The target was a DUF7638 domain-containing protein from an unclassified Streptomyces.

Target sequence: MIGNRITSRKADGIRIPGTWRHAFIRNGGTFFLTDLVIYADGLIDCWGLVTVDEFEQKLRSGWVATDLPEGAEASAHDLASWKFSEPRTWLTPELLLAEVRDTIDQLNGRPDSTARCLAAVDVFLVDRTEDNRAAVHAAYLAIAKTQRRYALGDMDRKDWPDFERAG

Starting minibinder sequence: QSEEFEFRFGDDDDDDDFDDEELEEMAEEILDAIAKDFGLDEEQREELSELIMSIMKMFKTSFTITIKKQ

Here is the predicted structure of the unmutated complex.
Amino acid sequence: MIGNRITSRKADGIRIPGTWRHAFIRNGGTFFLTDLVIYADGLIDCWGLVTVDEFEQKLRSGWVATDLPEGAEASAHDLASWKFSEPRTWLTPELLLAEVRDTIDQLNGRPDSTARCLAAVDVFLVDRTEDNRAAVHAAYLAIAKTQRRYALGDMDRKDWPDFERAG
Amino acid sequence: QSEEFEFRFGDDDDDDDFDDEELEEMAEEILDAIAKDFGLDEEQREELSELIMSIMKMFKTSFTITIKKQ
């Protein structure tokens, strides 16, 4: 599934790799379930190419919607329309933005938020200062909430009590 | 022509997220129900599968799907 969402665009004769996911765009009282394309150069196509800062503003205004009201209707091109009842979501603007930033890092072969958190844990396990503990806590909170349950894979959370209690 | 299908996920006593395998199985059940009453080509089925999985990953919700056929 994840590997099937690869795409690219051409800019000035250069192929820029990207990946896509679905997102909701709110236009007045109408929602659209559409493609959100995230590119390695940090641009996002959400009915037009924008920077990460511009994308953050679209999230803040609710134009890129992460929540749906009761009875919301959304269309997906000419294929389908949805009507939602009792929608409850884990997604927030902050979590979607974090996912976008992680995707850009991944596309560039850079460590993402999970990798940065694991690196911070490694440092803390070698040198158990309060500064290093705080760094683990901050790195953990930077992981998108939907990814946190998988972030520390083989590490049991009960073997990790000091990080959880620091919050 | 259009057909409506109603589905519900995440009942009141549901306390956990579904893993990707569980979500794929649920999406296939929805698509099988749609396909029995409404012709879908392979491209439409793939697109609907992606849409359904995306919705289930973002929300606990009931929904009605209306499929548009040319």

All structures and binding outcomes described here were computed, and none was measured.

## Candidate 1: positions 48, 59 and 63

The starting binder, the first baseline, received Leu48 to Arg, Phe59 to Tyr and Phe63 to Leu. On the target, Leu48 had touched Leu79, Phe59 a patch including Phe24 and Leu68, and Phe63 both Trp82 and Phe84. The calculation strongly disfavored the combination. No reliable pose emerged, so contacts could not explain the result.

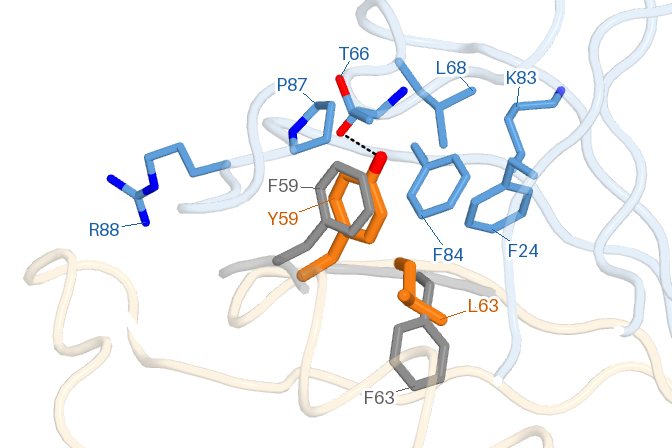
Binder Phe59 to Tyr and Phe63 to Leu (old side chains gray, new orange), with target Phe24, Leu68 and Phe84 in blue. The close-ups each come from a single predicted structure, whose polar contacts are dashed; some don't hold up in repeat predictions, and the text doesn't count them.

## Candidate 2: position 17

The swap Asp17 to Pro replaced a binder loop residue that had formed a salt bridge with target Arg149. It was strongly favored and became the baseline. Proline rested against target Trp90 and Thr146, with a backbone hydrogen bond to Arg149, while binder Asp12 and Asp15 engaged target Arg88. Its rigid ring may have helped organize this acidic loop.

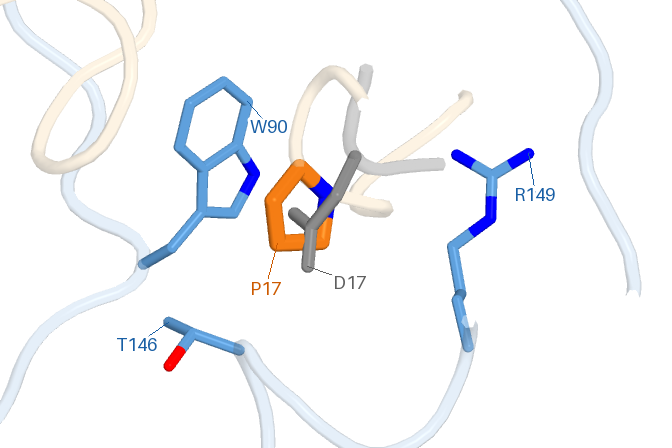
Asp17 to Pro beside target Trp90, Thr146 and Arg149, with the old binder overlaid on the new pose.

## Candidate 3: position 15

Asp15 to Glu lengthened a loop residue that had a salt bridge to target Arg88 and a backbone hydrogen bond to Trp90. The swap was disfavored. Glutamate lost both and only grazed Trp90, suggesting that the same charge fitted poorly on a longer side chain.

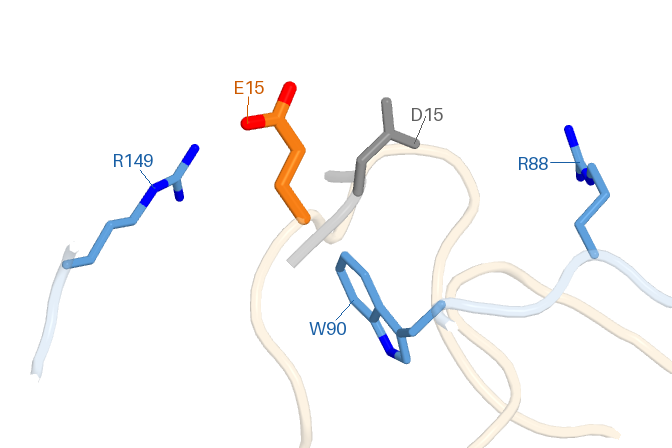
Asp15 to Glu with target Arg88, Trp90 and Arg149.

## Candidate 4: positions 20, 51 and 65

This candidate combined Asp20 to Gly, Leu51 to Ile and Ile65 to Val. Asp20 had no steady partner, helical Leu51 touched target His22, Leu33 and Ala76, and strand residue Ile65 touched target Trp82. The calculation disfavored the set. Val65 kept its contact, while Ile51 traded His22 and Ala76 for Trp82. Isoleucine's branching may have fitted poorly, or glycine may have loosened the first helix.

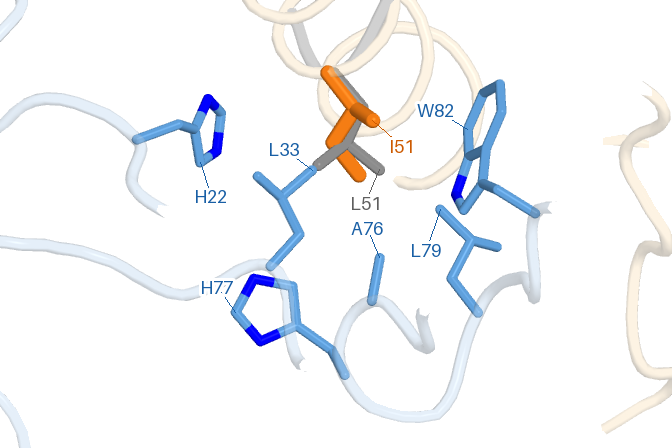
Leu51 to Ile among target His22, Leu33, Ala76 and Trp82.

## Candidate 5: position 63

Phe63 to Trp enlarged a strand residue lying against target Trp82 and Phe84. It was strongly disfavored. Tryptophan kept both partners, but the binder's loop lost contacts with target Arg88 and Trp90. The larger ring possibly changed how the binder sat.

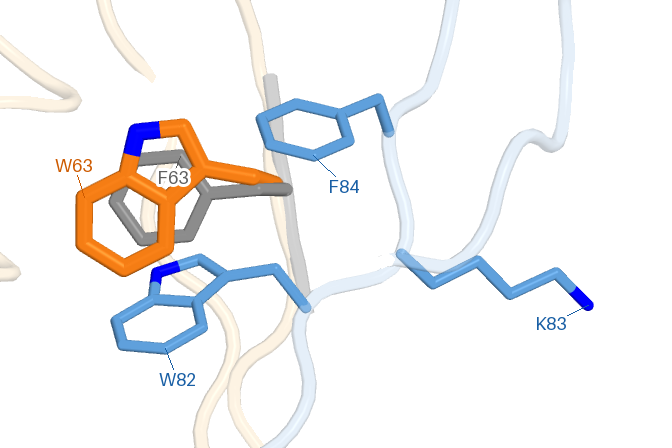
Phe63 to Trp beside target Trp82 and Phe84.

## Candidate 6: positions 15, 22 and 51

Asp15 to Ser, Glu22 to Leu and Leu51 to Arg came together. Asp15 had engaged target Arg88 and Trp90, Leu51 the patch around target Leu33, and Glu22 nothing consistently. The calculation strongly disfavored this candidate. The pose shifted, and neither Ser15 nor Leu22 held a contact. Arg51 stayed on the patch, where largely nonpolar surroundings may have penalized its charge.

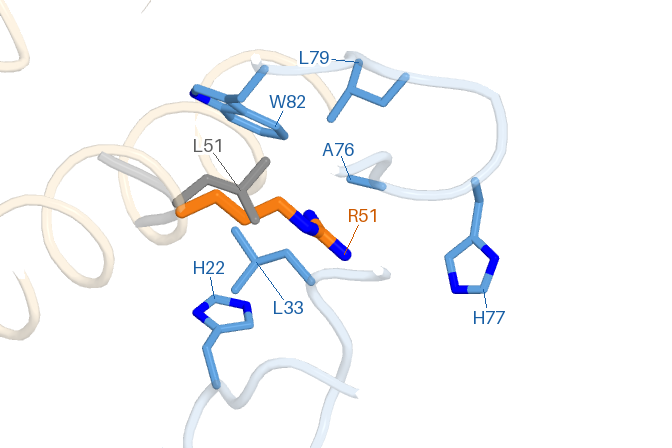
Leu51 to Arg among target His22, Leu33 and Trp82.

## Candidate 7: positions 19, 30 and 56

The swaps were Asp19 to Thr, Ile30 to Leu and Met56 to Pro. Asp19 and Met56 had only brushed target Tyr150 and Trp90, respectively, and Ile30 had no regular partner. Together they were strongly disfavored. The new residues made little contact, and neighboring packing rearranged. Proline, which cannot donate a backbone hydrogen bond, plausibly distorted the binder's second helix, though it was not tested alone.

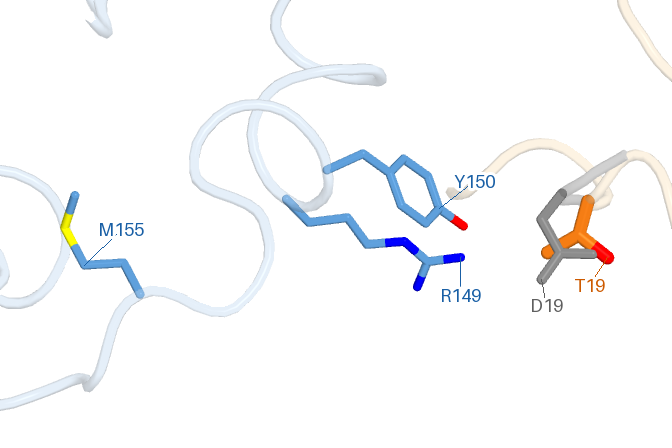
Asp19 to Thr with target Arg149 and Tyr150.

## Candidate 8: positions 8, 15 and 51

Arg8 to Met accompanied Asp15 to Ala and Leu51 to Ile. Arg8 lacked a steady contact, Asp15 paired with target Arg88, and Leu51 touched target His22, Leu33 and Ala76. The calculation strongly disfavored the trio. Met8 found no partner, Ala15 lost the salt bridge, and Ile51 exchanged His22 for Trp82. Either loss could have contributed.

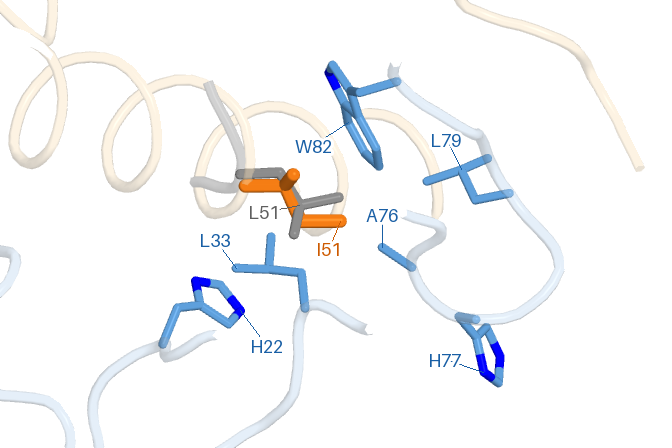
Leu51 to Ile with target His22, Leu33, Ala76 and Trp82.

## Candidate 9: positions 18, 44 and 59

Next came Phe18 to Tyr, Gln44 to Arg and Phe59 to Met. Loop residue Phe18 had touched target Trp90, helical Gln44 had no steady partner, and strand residue Phe59 lay around target Phe24, Leu68 and Thr89. The set was favored, and all three entered the baseline. Tyr18 kept Trp90, Arg44 reached target Leu79, and Met59 traded target Thr66 and Asp67 for Phe84. Flexible methionine may have fitted better, but no swap could be credited alone.

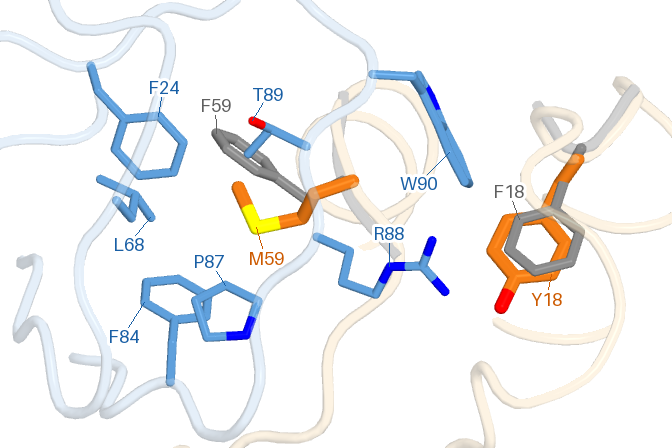
Phe59 to Met and Phe18 to Tyr with target Phe24, Leu68, Phe84 and Trp90.

## Candidate 10: positions 15, 51 and 63

This candidate carried Asp15 to Met, Leu51 to Tyr and Phe63 to Met. On the target, the old residues had respectively engaged Arg88, the Leu33 patch, and Trp82 with Phe84. The calculation had no clear preference, so the baseline stayed. Met15 lay against target Arg88 and Trp90, Tyr51 added a hydrogen bond to target His77, and Met63 kept its partners. New contacts may have offset the lost salt bridge.

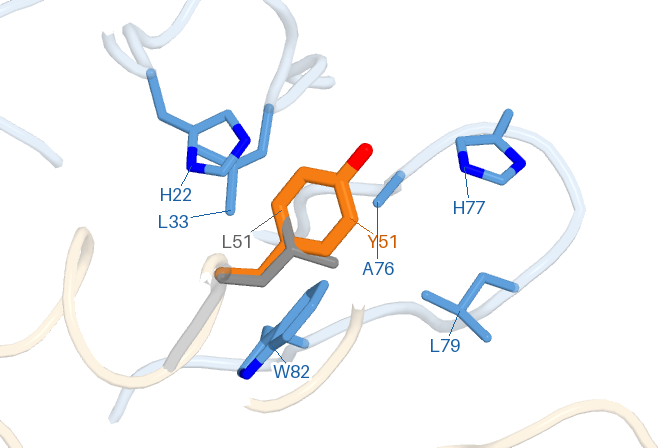
Leu51 to Tyr among target Leu33, His77 and Trp82.

## Candidate 11: position 20

Asp20 to Glu altered a first-helix residue without a steady target contact. It was neither favored nor disfavored, and was not kept. Glutamate merely brushed target Ile2, probably too lightly to matter.

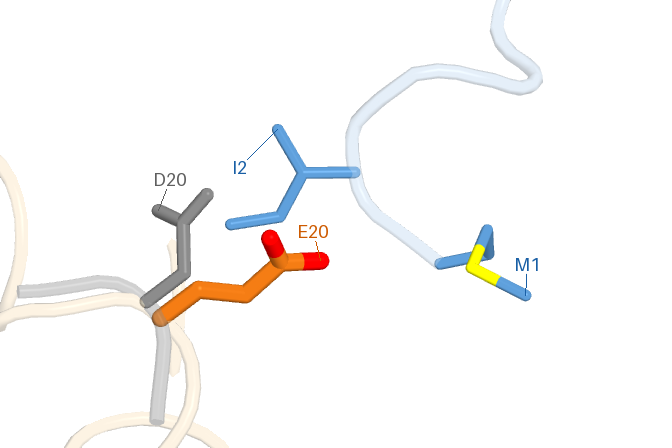
Asp20 to Glu with target Met1 and Ile2.

## Candidate 12: position 60

Lys60 to Asn changed a strand residue that touched target Trp90 and hydrogen-bonded to the backbone of Arg88. The outcome was essentially unchanged, and lysine stayed. Asparagine preserved both contacts, likely helped by the bond being between backbones.

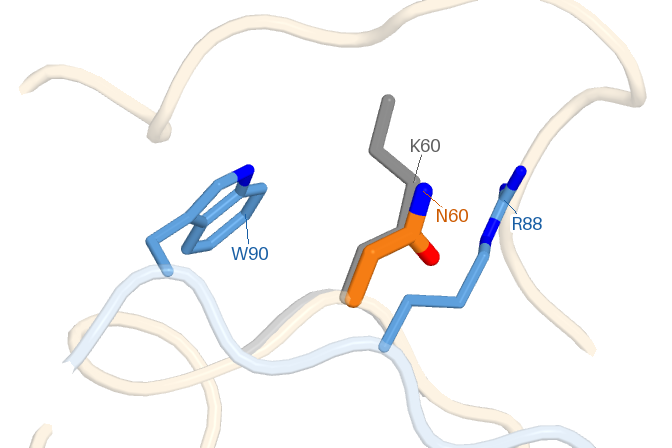
Lys60 to Asn beside target Arg88 and Trp90.

## Candidate 13: position 55

Ile55 to Phe enlarged a second-helix residue facing target Leu33, Trp82 and Phe84. It came out about level with the baseline and was not adopted. Phenylalanine kept those partners and added target Phe24, suggesting spare room but little reward for filling it.

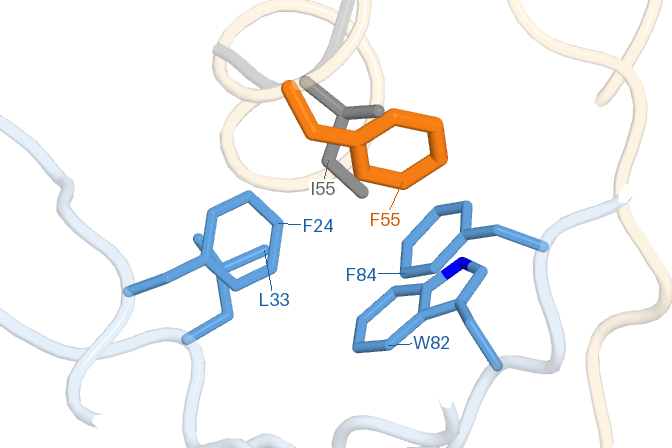
Ile55 to Phe among target Phe24, Leu33, Trp82 and Phe84.

## Candidate 14: positions 16, 51 and 60

Asp16 to Glu joined Leu51 to His and Lys60 to His. On the target, Asp16 had paired with Arg149, Leu51 had covered the Leu33 patch, and Lys60 had engaged Arg88 and Trp90. The calculation favored the combination, making it the baseline. Glu16 kept its salt bridge, while His51 and His60 added hydrogen bonds to target His22 and Arg88, respectively. Histidine's ability to both pack and hydrogen-bond may have outweighed the loss of binder Asp15's salt bridge, although individual effects were unresolved.

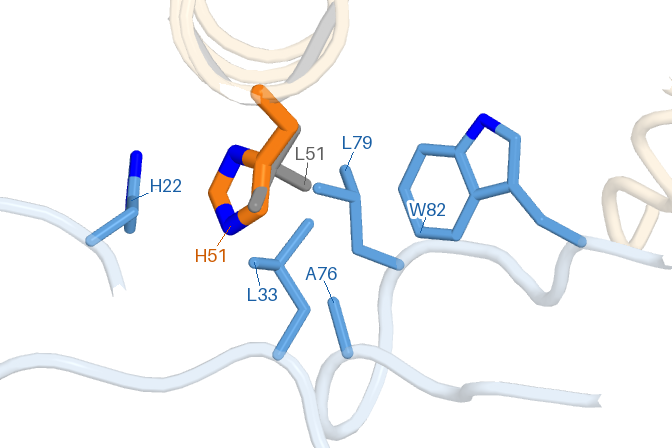
Leu51 to His among target His22, Leu33, Leu79 and Trp82.

## Candidate 15: position 48

Leu48 to Lys replaced a second-helix residue resting on target Leu79. This swap was strongly disfavored. Lysine only skimmed target His77 and Ala80, and binder Arg44 and His51 lost their hydrogen bonds to the target. A nonpolar side chain here probably helped seat the helix.

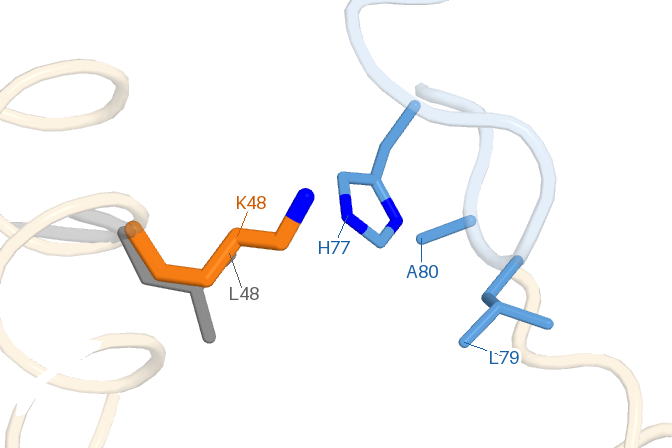
Leu48 to Lys with target His77, Leu79 and Ala80.

## Candidate 16: positions 16, 17 and 66

The swaps were Glu16 to Arg, Pro17 to Ser and Thr66 to Ile. The old binder residues had respectively engaged target Arg149, Trp90 and the Ser81 backbone. The calculation strongly disfavored the set. Ile66 kept the backbone bond, but Arg16 and Ser17 held no contacts, and binder Tyr18 lost Trp90. Repulsion from Arg149 and greater flexibility may have released the loop.

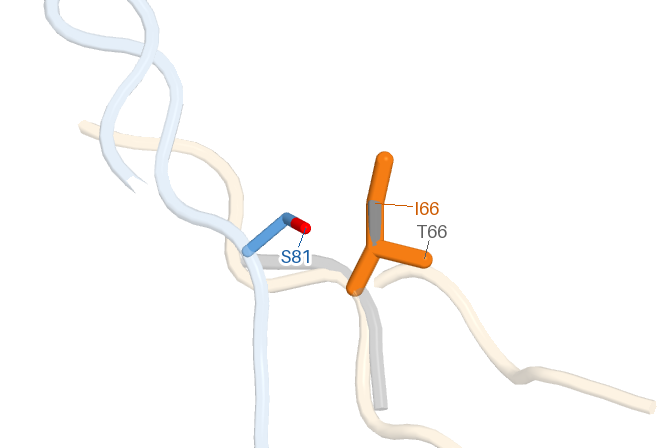
Binder Thr66 to Ile beside target Ser81.

## Candidate 17: positions 12, 49 and 60

Asp12 to Leu came with Ser49 to Leu and His60 to Asn. Asp12 had grazed target Arg88, Ser49 had no steady partner, and His60 engaged target Arg88 and Trp90. The candidate was disfavored. The leucines added no contacts, and Asn60 kept only the backbone bond to Arg88. Losing histidine's other contacts may have mattered, but asparagine had earlier matched lysine, so the leucines could also have been responsible.

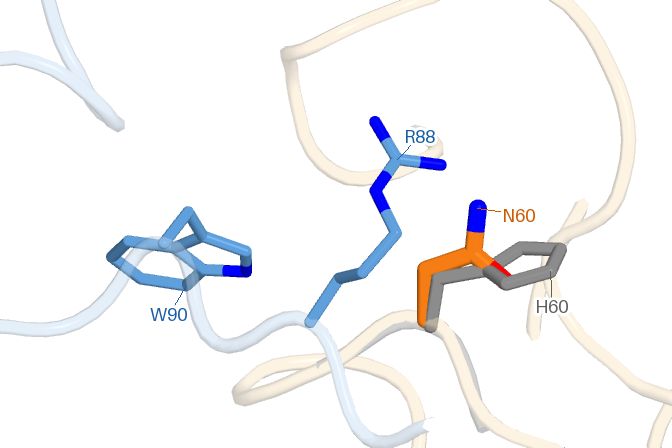
His60 to Asn beside target Arg88 and Trp90.

## The resulting design and the target's preferences

Candidate 14 was the best overall, strongly favored over the start by the calculation. It carried Asp16 to Glu, Asp17 to Pro, Phe18 to Tyr, Gln44 to Arg, Leu51 to His, Phe59 to Met and Lys60 to His.

Final sequence: QSEEFEFRFGDDDDDEPYDDEELEEMAEEILDAIAKDFGLDEERREELSEHIMSIMKMMHTSFTITIKKQ

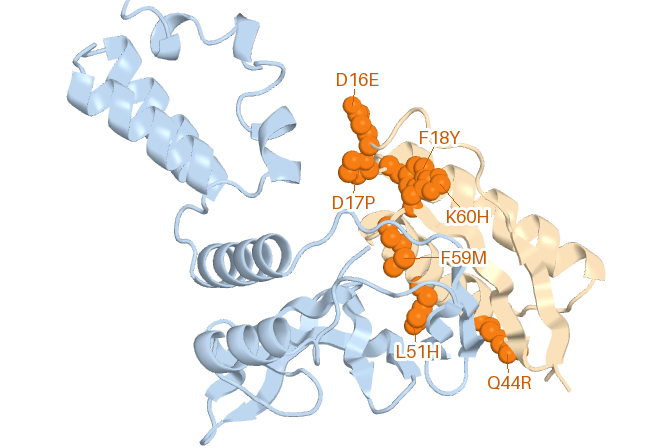
The final complex, with the target pale blue, the binder pale orange and side chains differing from the start as orange spheres.

The predictions favored a binder that engaged the target through a loop, a helix and a strand. In the loop, they favored Pro17, the only swap shown to help alone, flanked by an acid at 16 for target Arg149 and an aromatic at 18 for target Trp90. On the helix, the preferred design placed nonpolar Leu48 against target Leu79, hydrogen-bonding His51 beside target His22, and a hydrophobic residue at 55. Its strand paired with the target's backbone through positions 60, 62, 64 and 66, with Met59 and Phe63 covering nonpolar surface and His60 bonding to target Arg88.

Single swaps argued against lysine at binder position 48, tryptophan at 63 and glutamate at 15. Less certainly, because they appeared only in combinations, the predictions also discouraged isoleucine or arginine at 51, proline within the second helix, and a positive charge facing target Arg149.